# Side-chain replacements in a minibinder against nucleoside 2-deoxyribosyltransferase

The target was a nucleoside 2-deoxyribosyltransferase from Actinomycetes. Its largely helical site combined a hydrophobic patch with a charged rim. Every structure and outcome here was computed, and nothing was measured.

Target sequence: MSARELTICSSSKYYDVVRTVTGHLAERGITVNTPRFDFNEELVEVTPEQKRKLTHEFLDKIRRSAAIYIVAGDGYTGRSVCIETGFAAALGLPVYISEPPAEAAVAALVTAVVSTADAPDFLAGALTDGS

Starting binder, 89 residues: SEEERQEWLEELLYEALEIYFENLPEDDDDDDADNTAIILANAFAYVNAKINGDPDKAAFFEAIMEEYADPEAMDLYKQMMELARRYLQ

Co-folded model of the target and the binder:
Amino acid sequence: MSARELTICSSSKYYDVVRTVTGHLAERGITVNTPRFDFNEELVEVTPEQKRKLTHEFLDKIRRSAAIYIVAGDGYTGRSVCIETGFAAALGLPVYISEPPAEAAVAALVTAVVSTADAPDFLAGALTDGS
Amino acid sequence: SEEERQEWLEELLYEALEIYFENLPEDDDDDDADNTAIILANAFAYVNAKINGDPDKAAFFEAIMEEYADPEAMDLYKQMMELARRYLQ
């Protein structure tokens, strides 16, 4: 059985947590797509055309994945993560999140809440399902 | 066929995303989710529910979009529903 592919969705506020979780997932043989850690749209001016292109590229990673995992803090998900969640849900992908989301509209799209501490083992089990 | 249905779904989702970007100014990804992002996300879920024949979920997602369609977001909501009707016929 080959490793499974997962996309992590998060606002930049939680990228330190994303780095940690990604490392633990990789130790378990999961291929992880992450946001760009070295890119902060607040510090670099991004044109609307560039943002559209970056969004499409990230959504393509989600489309190739078996699931998404959202890293949230204090129920906060943000605009981009909200869109990414809806996209994954529409494709029928499981949507896992680190904490219950504050927005009911996002909560409706979530498959399960899985803490960052539990996520590496949980996702390794969920994504390693043999053919 | 299921493959043709999946292709239509993906085409619809990317078209909806283009409509969303055509109607928004430059944005800050770290802000709270706003009405337009919620409408787009639930439009995606609405289409999936309709394709899977789940009218209760489809009605739930539509109701969320209606709740968030304030006067500034109403045009986006209408465009999303028109797009969905075109692809789901």

The binder's first helix lay against target Phe87 and Leu91, with salt bridges to Arg52 and Arg63. An acidic loop met target Arg79, the second helix covered Cys82 and Ile83, and the third reached Ala105, Ala108 and Leu109.

## 1. L40F

The predicted effect of L40F was weaker binding. Binder Leu40, in the second helix, rested on target Ile83, as did the phenylalanine, but neighbouring binder Phe44 lost target Phe87. The ring may have disturbed the packing around it, and leucine stayed.

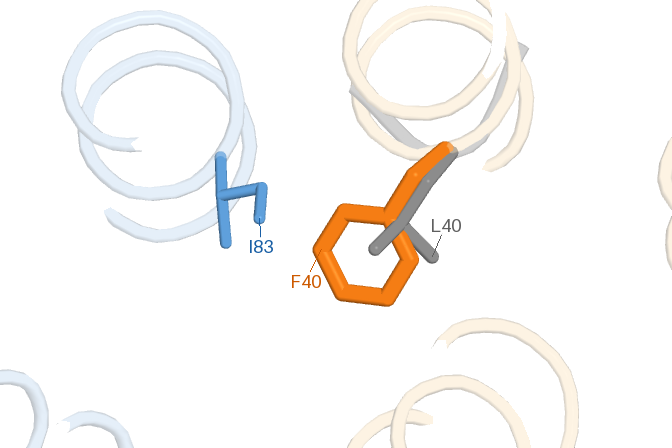
L40F beside target Ile83, with the old side chain gray, the new one orange and the target residue blue. Throughout, dashed lines are the polar contacts of just the one model drawn; only those that persist from model to model count as bonds in the text.

## 2. D27N

Computed against the working design, D27N came out about even. The amide gave up the salt bridge from binder Asp27, in the loop, to target Arg79 and found no lasting partner. That bridge seemed dispensable, perhaps because binder Asp34 also engaged the arginine. The replacement was not kept.

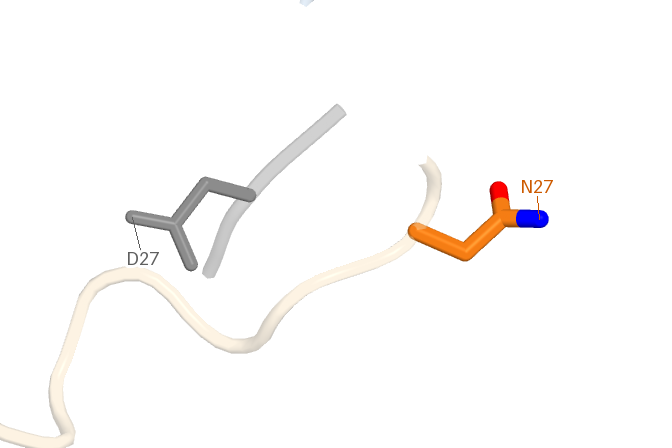
D27N, with the old binder superposed on the new pose and no target residue near enough to draw.

## 3. L40M

With L40M, the complex was predicted to form less readily. Methionine still met target Ile83, while binder Ile38 gained target Glu103 and binder Leu17 lost target Thr55. Together with L40F, this suggested that leucine's compact, branched shape mattered beyond its hydrophobicity.

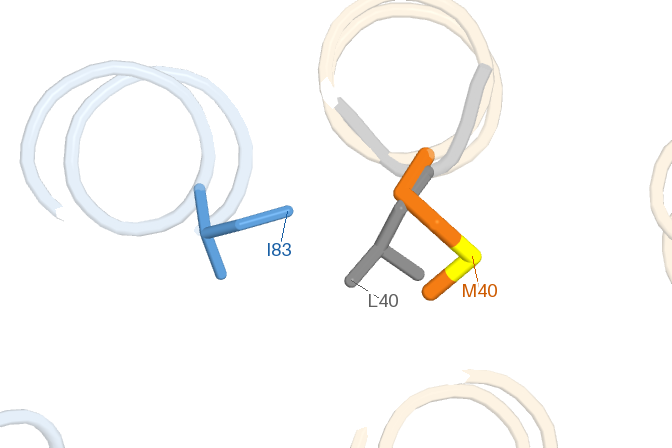
L40M next to target Ile83.

## 4. A33L

Carrying A33L, the binder was expected to outbind the working design by a wide margin. Binder Ala33, in the loop, had only grazed target Gly78 and Arg79, whereas leucine settled against Gly78, Cys82 and Glu103. Binder Ile38 and Tyr68 also gained packing against target Glu103, and binder Phe44 against target Ile83. The larger side chain probably filled spare room and helped seat the helices. This variant became the working design.

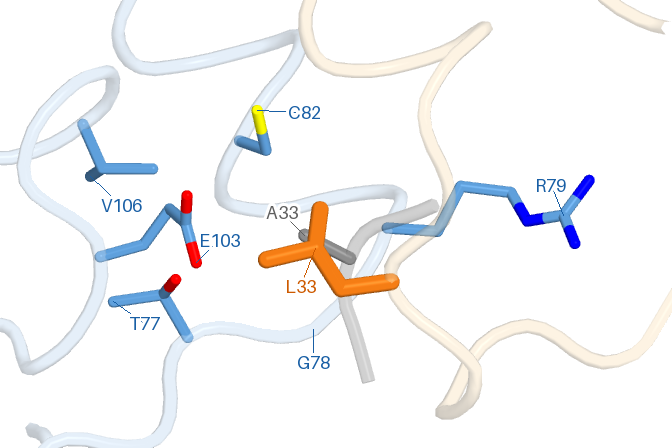
A33L among target Gly78, Arg79, Cys82 and Glu103.

## 5. N42Q

For this binder, N42Q hindered predicted binding. Binder Asn42, in the second helix, had scarcely reached target Ala105 and Leu109; the longer glutamine leaned on Ala105 and hydrogen-bonded to its backbone. However, binder Leu17 lost target Thr55 and binder Phe44 lost target Ile83, which may have outweighed the gains.

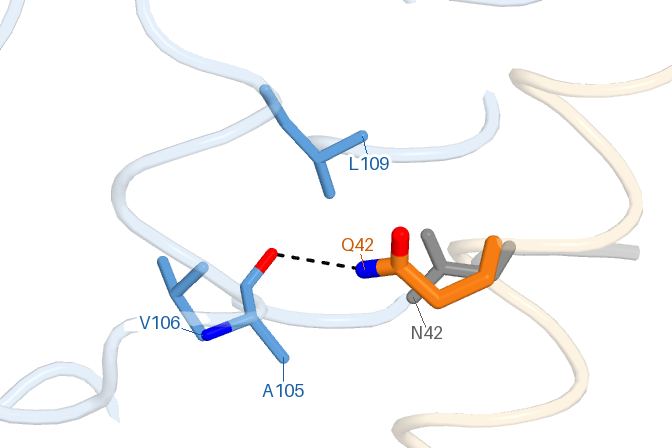
N42Q near target Ala105, Val106 and Leu109.

## 6. Y68H

Modelled on the target, Y68H was a severe impairment. Binder Tyr68, in the third helix, had hydrogen-bonded to target Glu103 and lain against both it and Ala105. Histidine merely brushed Ala105, presumably being too short to replace the phenol.

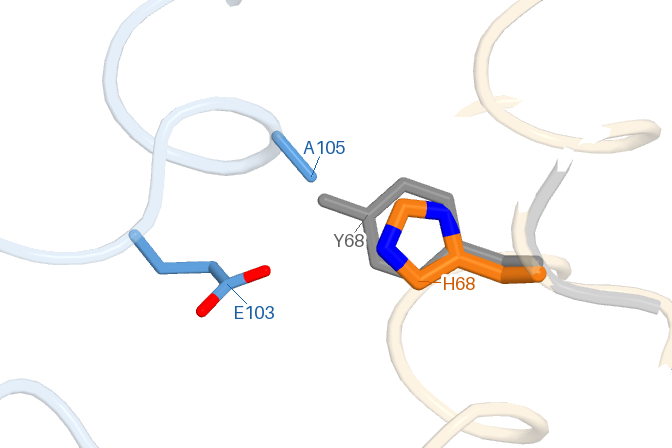
Y68H with target Glu103 and Ala105.

## 7. A37S

A37S was predicted to make binding neither stronger nor weaker. Like binder Ala37 in the second helix, serine contacted target Arg79 and Ile83. It added Cys82, while binder Leu33 lost target Gly78. A small hydroxyl apparently fitted without benefit, and alanine stayed.

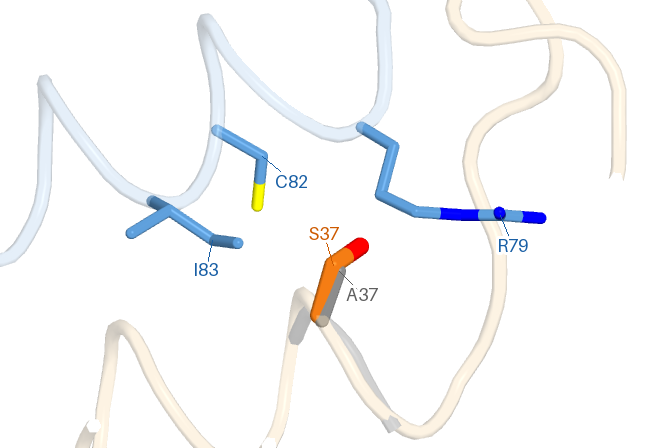
A37S against target Arg79, Cys82 and Ile83.

## 8. Q6L

Compared with the working design, the computed outcome for Q6L was strongly negative. Both side chains, in the first helix, only skimmed target Leu91, so local contacts did not explain the drop. Farther away, binder Phe44 lost target Ile83 and binder Tyr68 lost target Ala105.

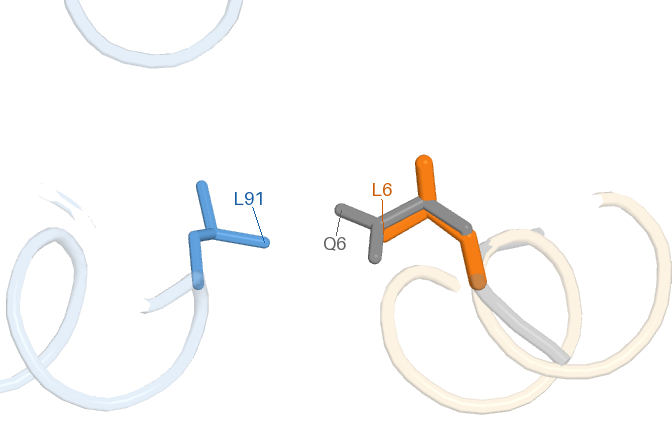
Q6L near target Leu91.

## 9. E10D

After E10D, the modelled complex formed far less readily. Binder Glu10, in the first helix, had made a salt bridge to target Arg63 while lying against it and Leu91. Aspartate kept only the bridge, and binder Tyr14 lost its hydrogen bond to target Asp60 and its packing against Phe87. Length appeared to matter here even with the charge preserved.

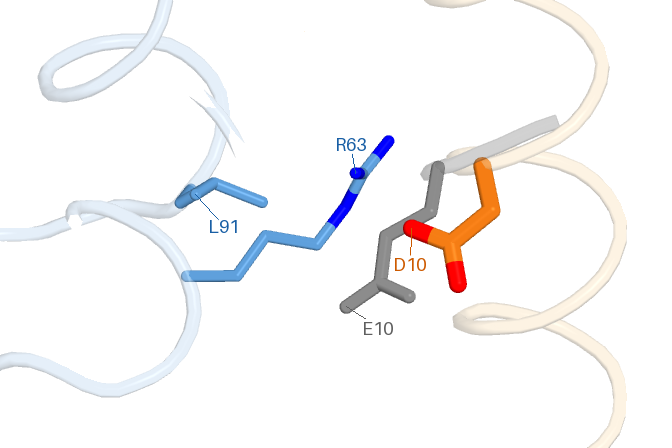
E10D with target Arg63 and Leu91.

## 10. A37R

With A37R included, the binder was expected to underperform the working design. Arginine made a salt bridge to target Glu103 and a hydrogen bond to the Thr77 backbone, but gave up alanine's contact with Ile83. Binder Leu17 also lost target Thr55 and His56. Since serine had been tolerated, bulk or charge was the likely problem.

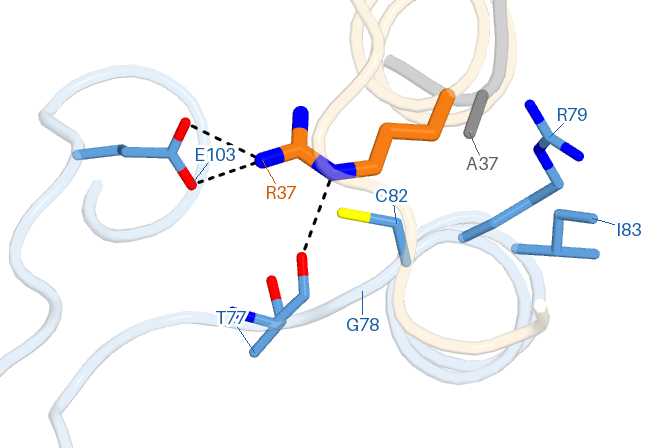
A37R among target Thr77, Arg79, Ile83 and Glu103.

## 11. Q6W

In this binder, Q6W worked against predicted binding. Tryptophan rested on target Leu91, which glutamine had hardly reached, while binder Phe44 traded target Ile83 for Ala90. Both hydrophobic replacements here fared poorly, possibly by shifting how the binder sat.

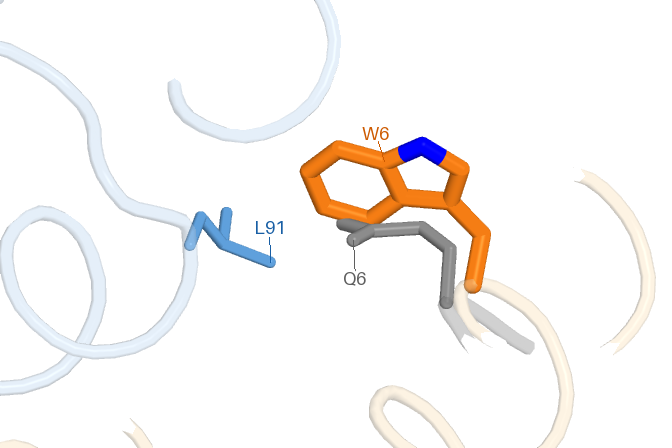
Q6W beside target Leu91.

## 12. A45K

On the target, A45K was a predicted wash. Binder Ala45, in the second helix, had made only glancing contact with target Ala90 and Leu109. Lysine lay against both and against Ala89, but binder Phe61 lost target Leu109. The changes may have cancelled, and the replacement was not kept.

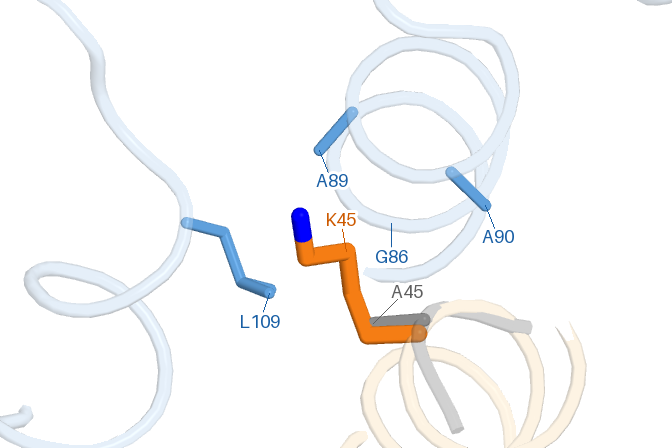
A45K with target Ala89, Ala90 and Leu109.

## 13. D29L

The predicted effect of D29L was stronger binding. Binder Asp29, in the loop, had grazed target Arg79; leucine brushed Val46 and Lys51 instead. Such light contacts explained little, but the neighbours rearranged. Binder Asp30 switched its salt bridge from target Lys51 to Arg79, and binder Asp31 took over hydrogen bonding to target Arg79 and Ser80. A better-seated loop was a plausible cause. D29L joined A33L in the working design.

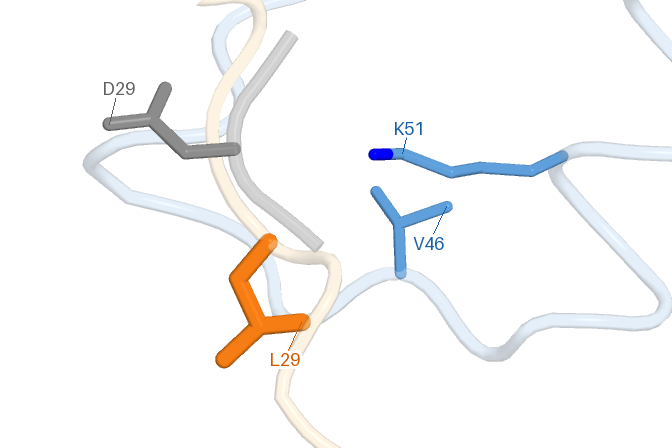
D29L near target Val46 and Lys51.

## 14. I64N

Computed against the updated working design, I64N was essentially flat for binding. Binder Ile64, in the third helix, by now only skirted target Ala105 and Ala108. Asparagine sat against Ala105, while binder Leu33 and Tyr68 lost packing against target Glu103. The position seemed tolerant, but isoleucine stayed.

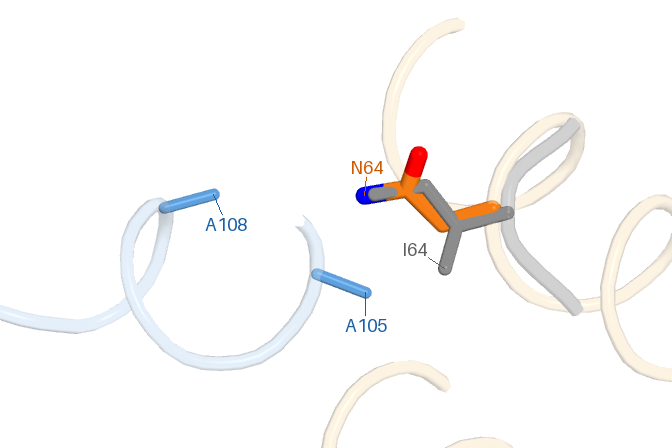
I64N beside target Ala105 and Ala108.

## 15. L29S

With L29S, the complex was predicted to form less readily. Serine exchanged leucine's light contacts for a hydrogen bond from its own backbone to target Arg79. Binder Asp28 and Asp30 lost their salt bridges to that arginine, Asp30 returning to target Lys51. This suggested that leucine had done more for the loop than remove a charge.

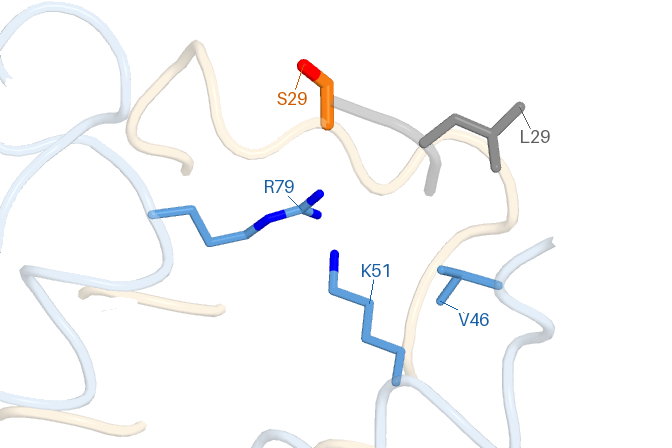
L29S with target Val46, Lys51 and Arg79.

## 16. L9Y

As long as it carried L9Y, the binder was expected to fall far short of the working design. Binder Leu9, in the first helix, had rested on target Leu91. Tyrosine moved to Ala90 and hydrogen-bonded to its backbone, while binder Phe44 lost target Ile83. The new bond probably could not repay the lost hydrophobic fit.

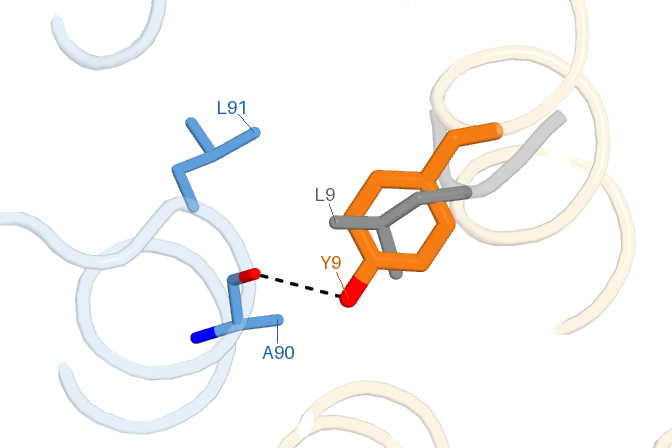
L9Y against target Ala90 and Leu91.

## The resulting design

The best design carried A33L and D29L. It was predicted to bind far better than the starting binder, and its interface was modelled with confidence.

Final sequence: SEEERQEWLEELLYEALEIYFENLPEDDLDDDLDNTAIILANAFAYVNAKINGDPDKAAFFEAIMEEYADPEAMDLYKQMMELARRYLQ

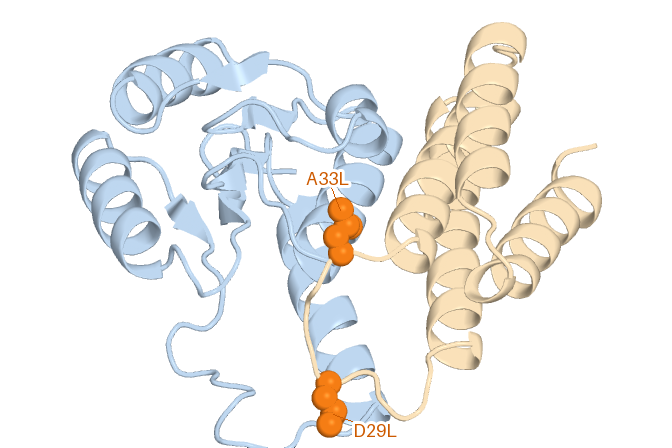
The whole final complex, with the target pale blue, the binder pale orange and the A33L and D29L side chains as orange spheres.

## What this target wants from a binder

The predictions favored closely fitted hydrophobic side chains at the centre: binder Leu9 and Leu13 on target Leu91, binder Leu40 and Phe44 on target Ile83, and a small residue at binder position 37. At the rim they favored polar groups with enough reach, namely binder Glu10 for target Arg63 and binder Tyr68 for target Glu103. In the binder's loop, they favored leucines at positions 29 and 33, with aspartates gathered around target Arg79.

They argued against shortening binder residues 10 or 68, and against leucine or tryptophan at 6, tyrosine at 9, serine at 29, arginine at 37, phenylalanine or methionine at 40, and glutamine at 42. A new hydrogen bond or salt bridge was generally a poor trade when existing packing was lost with it.